Minibinder design notes: the sigma-70 region 4 type 2 domain from Streptomyces

The target is the RNA polymerase sigma factor 70 region 4 type 2 domain-containing protein from Streptomyces, and the sequence used may be one domain of it.

Target sequence: MPGHLSHARLAPPRPTPPWSRSVTHTVHSPHPYADPAYRSLARLLALAVAEELESMPAAQRQVLVLRYYADLPIREIALVLHVPEGTIKSRLHTAQAAMRARLRQVKVI

Starting binder, a 70-residue minibinder: MSNEDKKGLILIILDQLELKVRMVKALQRELGASASREARRIIRRAIRRQYRKMRALSRARERLEAEAAQ

Predicted complex (target, then binder):
């Protein structure tokens, strides 16, 4: 069957950042990835995240970019930044909360 | 899959490609800020992974466009 395309190749990247769960919760379609409303919200969220990353303190931006854009495991982020893995886990938790707060302030989530 | 469904998936792919371009730009900024050779190597590998995913998405889009034209 030429041209068969599995749904998995079009799914958003994994892991799912905590802030993206708000977009899924807002969309009421049984097939959220094909829904034009979900597509517009997902795109708006992605653009807002990119904007907020530029204004965040460097340490918070670094761990979010490395975890979610580079898809690096905690161990490799620790190697890149020369800090213990426990520090990376703590920084990710804090950075995720800060991103969520910023997105709420601009009313994306 | 209907042609309307294929057109919807093509638009989703284009959105994902635009997002990955922004991801690569953010990774390139982190690459430029990295002092360590090991850190730069790890980040360059991550950028290469993103480009591989972008090529796969582009191929998927081309297949859908061809099928929608039939």
């Amino acid at each position: 069957m030429p041209g068969h395309l599995s749904h998995a190749r079009l799914a958003p990247p994994r892991p799912t950042p905590p802030w993206s769960r708000s977009v899924t919760h807002t969309v009421h379609s049984p097939h959220p990835y094909a829904d034009p409303a979900y597509r517009s919200l997902a795109r708006l969220l992605a653009l807002a995240v990119a904007e907020e990353l530029e204004s965040m303190p460097a340490a918070q931006r670094q761990v979010l970019v490395l975890r979610y854009y580079a898809d690096l495991p905690i161990r490799e982020i620790a190697l890149v930044l020369h800090v213990p893995e426990g520090t990376i886990k703590s920084r990710l938790h804090t950075a995720q909360a800060a991103m969520r707060a910023r997105l709420r302030q601009v009313k994306v989530i | 899959m209907s042609n309307e469904d294929k057109k919807g998936l093509i638009l989703i792919i284009l959105d994902q490609l635009e997002l990955k371009v922004r991801m690569v730009k953010a990774l390139q900024r982190e690459l430029g800020a990295s002092a360590s050779r090991e850190a730069r190597r790890i980040i360059r590998r991550a950028i290469r992974r993103q480009y591989r995913k972008m090529r796969a998405l582009s191929r998927a889009r081309e297949r859908l466009e061809a099928e929608a034209a039939q």

Every structure and every effect described here is computed, resting on how a structure prediction model judges the interface, and nothing has been measured.

Step 1 is Glu67Lys. Residue 67 sits late in the binder's helix 2, and Glu67 has no lasting contact with the target. The Glu67Lys variant's predicted engagement with the target likely remains about steady, so the working design is unchanged. Lys67 finds no lasting contact either, while the backbone of the binder's Leu11 gains a hydrogen bond to target Arg39. Reversing the charge probably matters little because the side chain has no partner on the target.

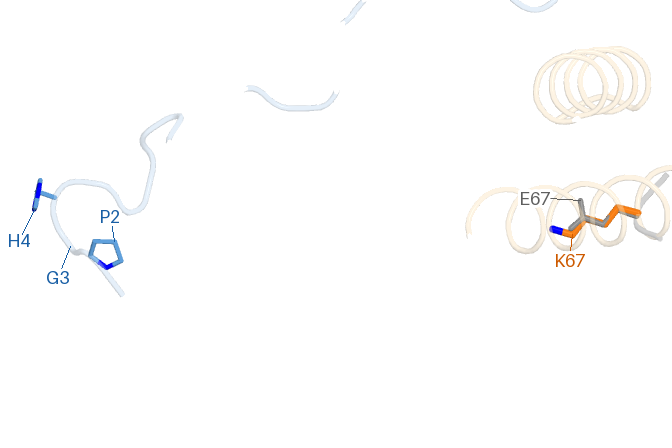
Glu67Lys in close-up, with the old side chain in gray, the new one in orange and target residues Pro2, Gly3 and His4 in blue. Here and below, any dashes link polar atoms that lie close in one sampled model; the description keeps to bonds found in a majority of the models.

Step 2 is Ala60Tyr, also in helix 2. Ala60 makes no steady contact with the target. Ala60Tyr against the working design: predicted to be weaker, so it is not kept. Tyr60 makes no steady contact itself. Elsewhere, the binder's Lys53 gains a salt bridge with target Asp71, while the binder's Asp15 loses both its packing and its salt bridge with target Arg39. These contacts don't settle why the much bulkier side chain costs binding.

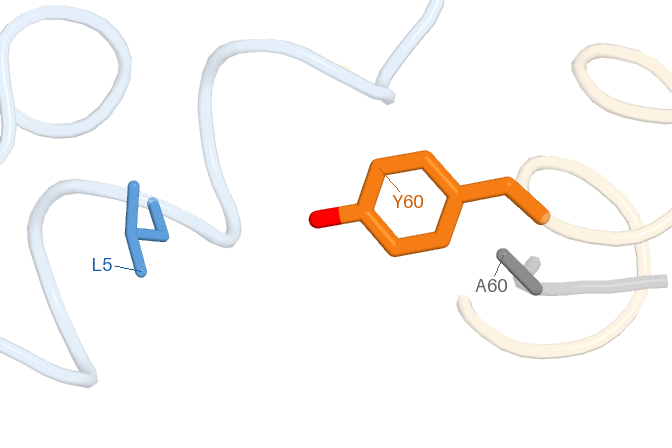
Ala60Tyr in close-up, with target residue Leu5.

Step 3 returns to position 67 with Glu67Ser; the glutamate being replaced still has no steady partner. Glu67Ser probably makes little or no difference to predicted binding, and the working design stays as it is. Ser67 is also without a steady contact. Lys53 now lies near target Arg14, a pairing of like charges, and Asp15 no longer packs against Arg39. As with lysine, the likely reason is that this position has little to do with the target.

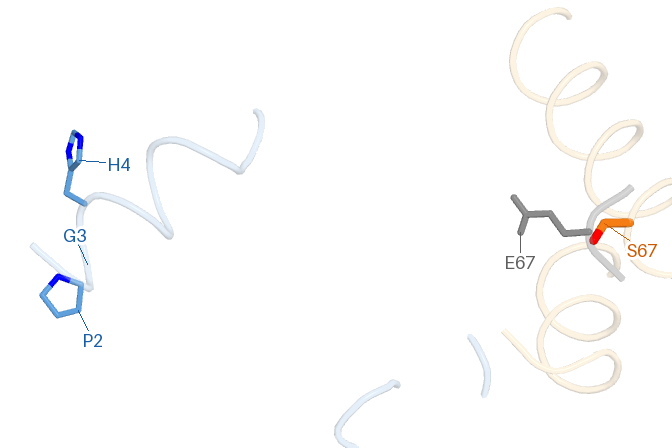
Glu67Ser in close-up, with target residues Pro2, Gly3 and His4.

Step 4 is Leu11Asp, in helix 1. Leu11 lies against target Arg39. Binder with Leu11Asp: a weaker predicted hit than the working design, so it is dropped. Asp11 has only a slight contact with Arg39, and Asp15 loses its packing and salt bridge with the same arginine. Lys53 also comes near target Arg14. A likely reason is that a charge replaces a greasy side chain here without forming a salt bridge in return.

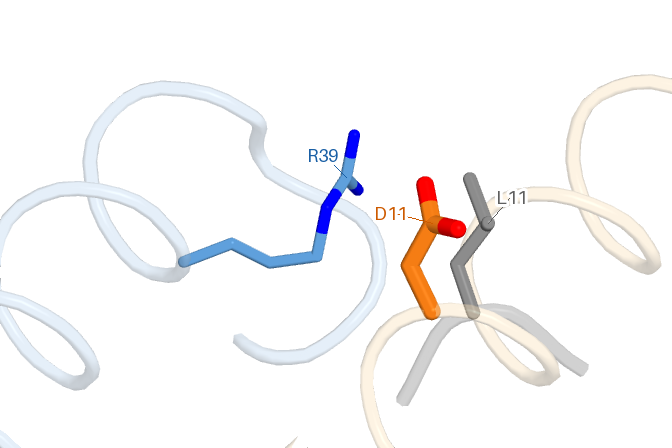
Leu11Asp in close-up, with target residue Arg39.

Step 5 is Asp15Ile, one helical turn further along helix 1. Asp15 packs against target Arg39 and forms salt bridges with both Arg39 and Arg43. If Asp15Ile is applied to the binder, predicted binding will go down, and by a large margin; the working design is unchanged. The model cannot place this variant on the target with any confidence, so its new contacts can't be read. The probable reason is charge: isoleucine cannot pair with the two arginines.

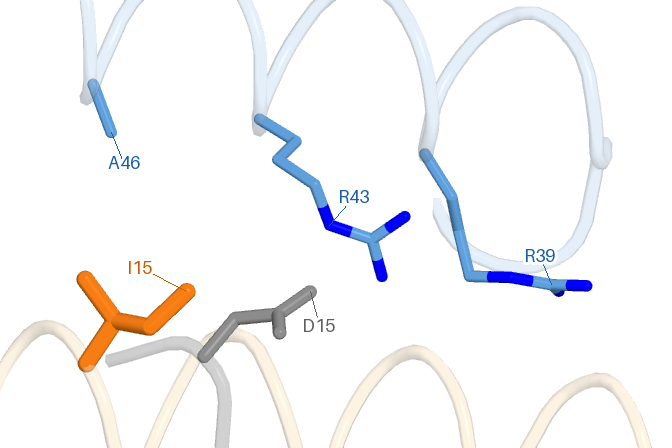
Asp15Ile in close-up, with target residues Arg39, Arg43 and Ala46.

Step 6 is Arg49Ala, in helix 2. The side chain of Arg49 hydrogen-bonds to the backbone of target Ala70. The thing to know about Arg49Ala is that it is predicted to leave the interaction with the target more or less alone, and it is not carried forward. Ala49 has no steady contact, and Lys53 again sits near target Arg14. The lost hydrogen bond probably contributes little on its own.

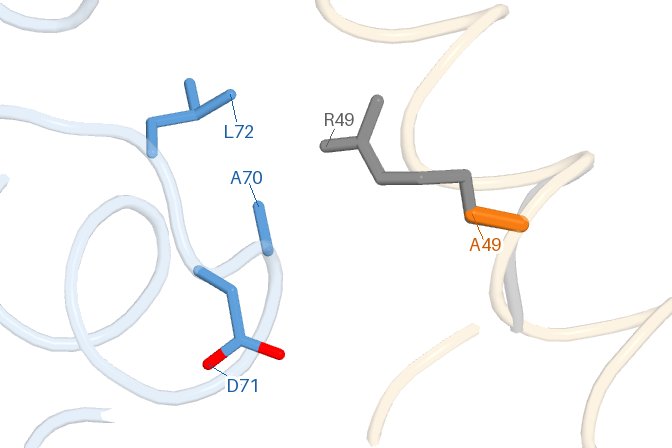
Arg49Ala in close-up, with target residues Ala70, Asp71 and Leu72.

Step 7 is Glu30Gln, near the end of helix 1. Glu30 packs against target Gln62. The Glu30Gln variant's predicted engagement with the target likely remains about steady, and the working design stands. Gln30 keeps that packing, adds a hydrogen bond to Gln62 and reaches target Val80. The binder's Leu19 also gains contact with target Tyr69, but Asp15 loses its contacts with Arg39 and the binder's Glu18 loses its salt bridge with Arg43. Glutamine is polar and close to glutamate in size, which probably explains why the site tolerates it.

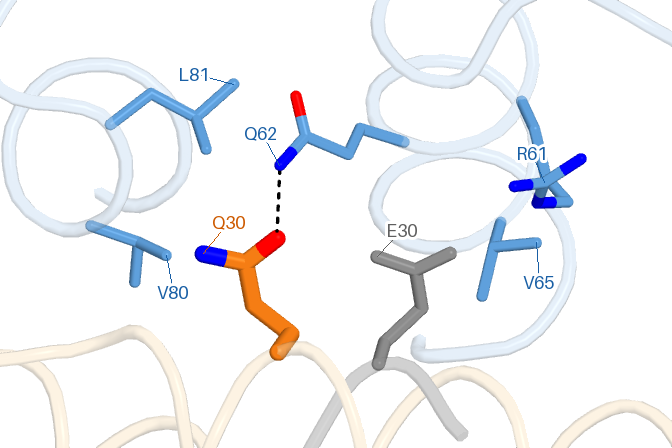
Glu30Gln in close-up, with target residues Arg61, Gln62, Val65, Val80 and Leu81.

Step 8 combines two mutations, Arg29Lys in helix 1 and Glu38Lys in helix 2. Arg29 forms a salt bridge with target Glu54 but lies near the like charge of target Arg61; Glu38 only grazes target Leu79. Arg29Lys with Glu38Lys against the working design: predicted to be roughly equivalent, so neither is kept. Lys29 has no steady contact, and Lys38 touches Leu79 as lightly as before. Losing one favorable and one unfavorable charge contact at position 29 may roughly cancel, though the pair doesn't show what each mutation does alone.

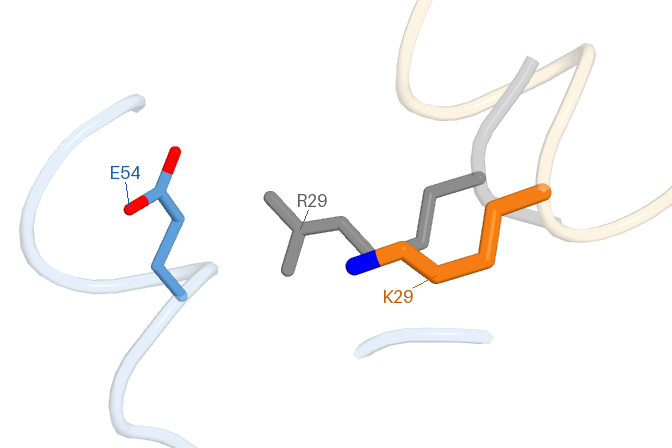
Arg29Lys in close-up, with target residue Glu54.

Step 9 is Glu18Ala, in helix 1. Glu18 forms a salt bridge with target Arg43. Glu18Ala probably makes little difference to predicted binding, and the working design is unchanged. Ala18 has no steady contact, and the whole binder shifts on the target. Leu11 and Asp15 lose their contacts with Arg39, while the binder's Asp5 packs against target Ala34 and forms a salt bridge with Arg39. Leu19 also reaches Tyr69. The new charge pair at Asp5 may make up for those lost.

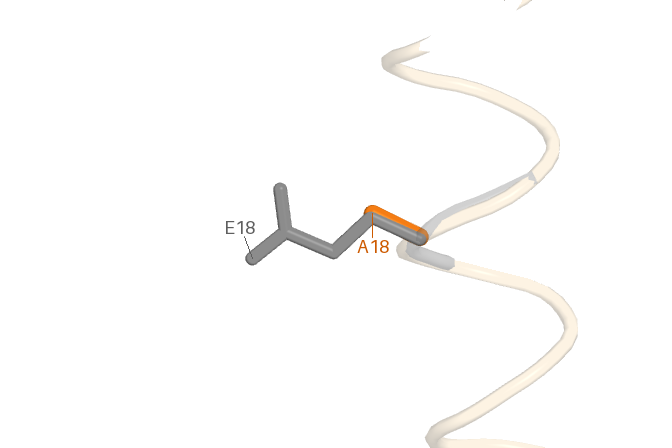
Glu18Ala in close-up, with the old binder laid onto the new pose and no target residue close enough to be drawn.

Step 10 is Leu19Ile, in helix 1. Leu19 packs against target Ala46. Binder with Leu19Ile: a stronger predicted hit than the working design, so the mutation is carried forward. Ile19 still rests on Ala46. Around it, the binder's Arg22 gains packing against target Ala50 and Arg29 against Arg61, though Lys53 lies near Arg14. Isoleucine is as greasy as leucine and the same size, so its different shape may be what suits this spot.

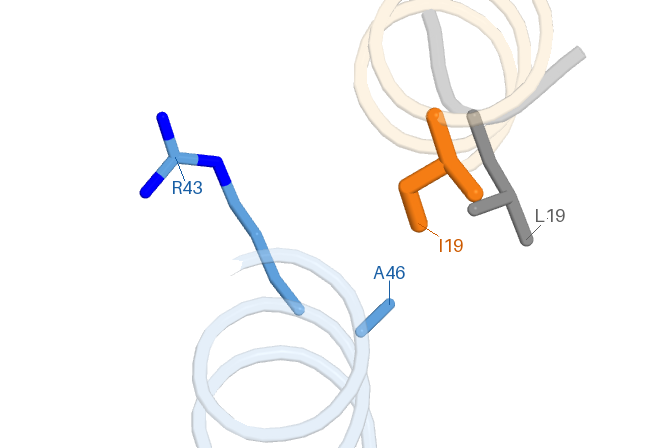
Leu19Ile in close-up, with target residues Arg43 and Ala46.

Step 11 is Ala39Gly, early in helix 2. Ala39 packs against target Val80. If Ala39Gly is applied to the binder, predicted binding will go up, and the working design now carries it alongside Leu19Ile. Gly39 hardly meets Val80, but the binder's Ile43 now packs there. The smaller residue may leave room for that larger greasy side chain.

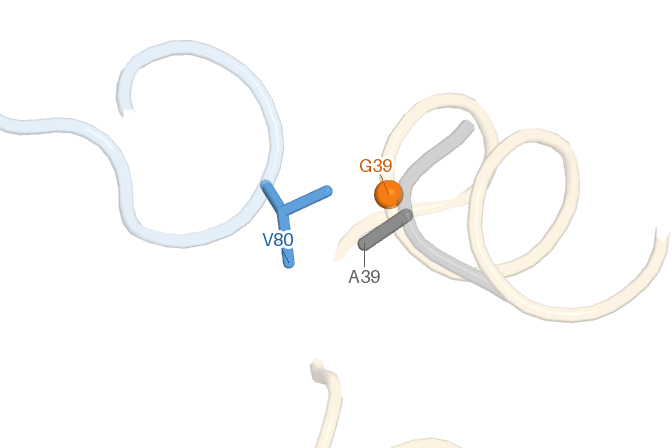
Ala39Gly in close-up, with target residue Val80.

Step 12 pairs Leu11Val with Glu18Gln, both in helix 1. Leu11 packs against target Arg39, and Glu18 forms a salt bridge with Arg43. The thing to know about Leu11Val with Glu18Gln is that the pair is predicted to weaken the interaction with the target, so both are dropped. Val11 has only a faint contact with Arg39, and Gln18 only faint ones with Arg43 and Leu47. Uncharged glutamine cannot keep the salt bridge, which may contribute, but the pair alone can't assign the loss.

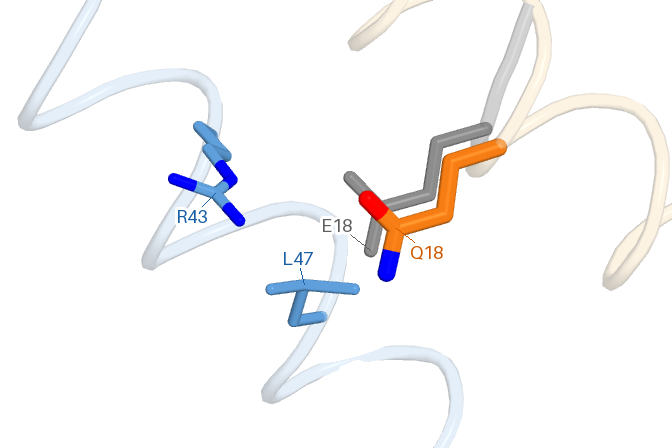
Glu18Gln in close-up, with target residues Arg43 and Leu47.

Step 13 is Leu11Val alone, again replacing the leucine that packs against Arg39. The Leu11Val variant's predicted engagement with the target likely remains about steady, and the working design keeps Leu11. Val11 has no steady contact, and Asp15 loses its packing against Arg39. Valine is smaller but still greasy, which may be why it is tolerated. The loss in step 12 therefore seems to need Glu18Gln, whether by itself or in combination.

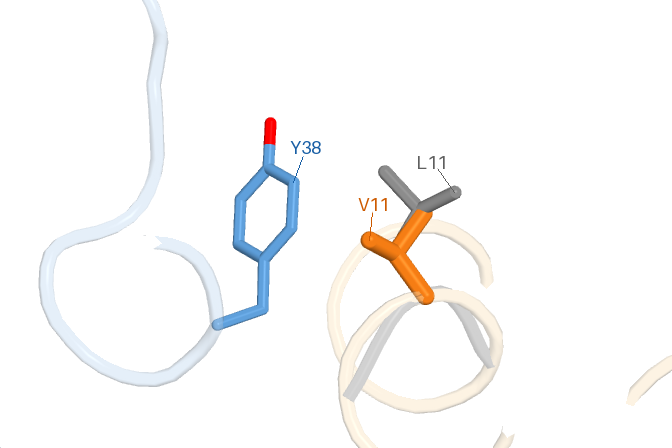
Leu11Val in close-up, with the old binder laid onto the new pose and target residue Tyr38.

Step 14 combines Ser34Val, in the loop between the helices, with Gln50His in helix 2. Ser34 has no steady contact, while the side chain of Gln50 hydrogen-bonds to the backbone of target Tyr69. Ser34Val with Gln50His against the working design: predicted to be stronger, so both are carried forward. Val34 now packs against target Val80, His50 keeps the hydrogen bond, and Glu18 gains packing against Leu47. Greasy contact between the two valines is a plausible source of the gain, but the mutations are not separated.

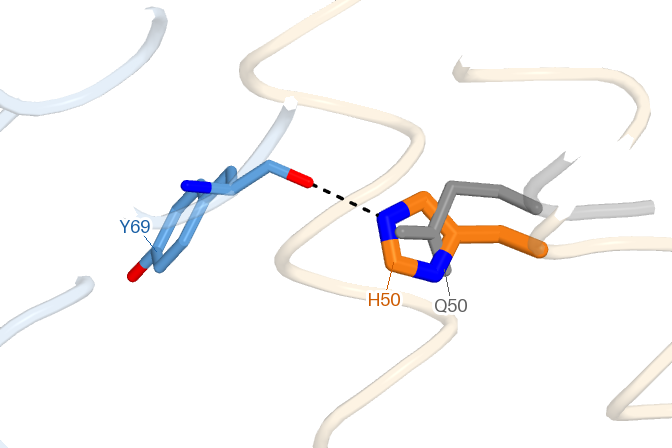
Gln50His in close-up, with target residue Tyr69.

Step 15 is Gly39Ala, which restores the original residue in the new surroundings. Gly39 has only a slight contact with Val80. Gly39Ala probably makes little or no difference to predicted binding, so the working design keeps glycine. Ala39 packs against Val80, but Val34 loses its own packing there. One small greasy contact seems to replace another.

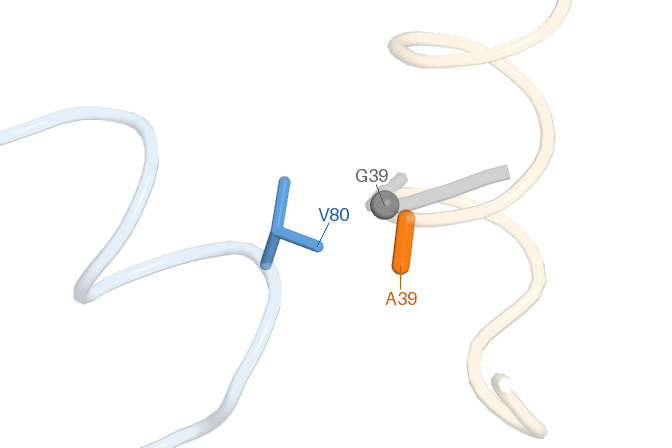
Gly39Ala in close-up, with target residue Val80.

Step 16 is Leu27Asp, in helix 1. Leu27 packs against target Val65, Tyr69 and Ala70. Binder with Leu27Asp: a far weaker predicted hit than the working design, which stays as it was. Asp27 still touches Tyr69 and Ala70, and its side chain hydrogen-bonds to the backbone of Ala70, but contact with Val65 is gone. The binder shifts: Ile42 gains contact with target Glu76, while Glu18, Arg22 and Arg29 lose their packing against Leu47, Ala50 and Arg61. The likely reason is that a charged side chain suits this greasy patch poorly.

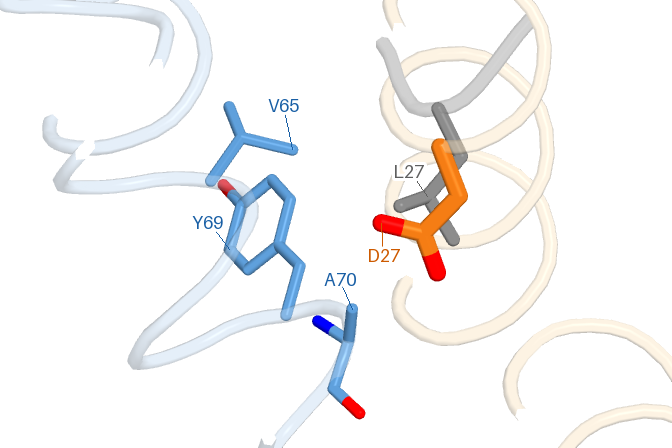
Leu27Asp in close-up, with target residues Val65, Tyr69 and Ala70.

The overall best is the working design from step 14, carrying Leu19Ile, Ala39Gly, Ser34Val and Gln50His, and it is predicted to be far better than the start.

Final binder: MSNEDKKGLILIILDQLEIKVRMVKALQRELGAVASREGRRIIRRAIRRHYRKMRALSRARERLEAEAAQ

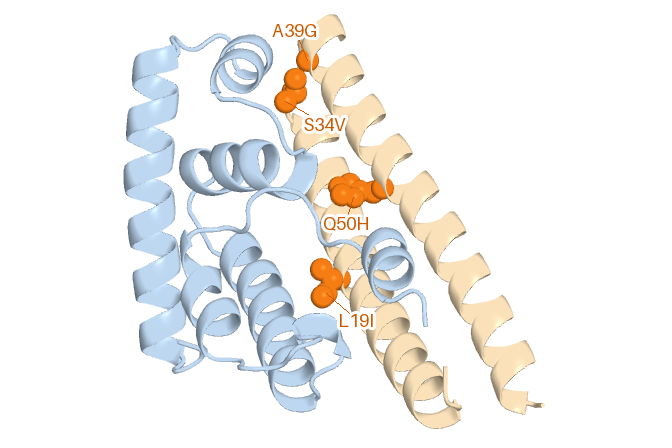
The whole final complex, with the target in pale blue, the binder in pale orange and the side chains that differ from the start as orange spheres.

For this target, the predictions favor a binder with a greasy center and well-placed negative charge. Leu27 sits in the center, against Val65, Tyr69 and Ala70, and aspartate there is the change to avoid. Position 19, against Ala46, favors isoleucine over leucine. Position 11 appears to want a greasy side chain, since valine is tolerated and aspartate is not.

The target's Arg39 and Arg43 call for an acidic partner. Asp15 supplies it, and isoleucine there is predicted to be very costly. Glu18 helps in the modelled pose but looks less essential: alanine was tolerated in the starting design, and glutamine was tried only alongside Leu11Val, where the pair lost ground.

Around Val80, small and greasy residues do well. Valine at 34 came with histidine at 50, so their shares remain unknown. Glycine at 39 helped when introduced, yet alanine did about as well once Val34 and His50 were present. Positions 30 and 49 tolerated glutamine and alanine in the starting design, and lysine at 29 was tolerated together with Glu38Lys. Position 67 seems free to vary, but tyrosine at 60 is best avoided, even though the contacts don't explain why.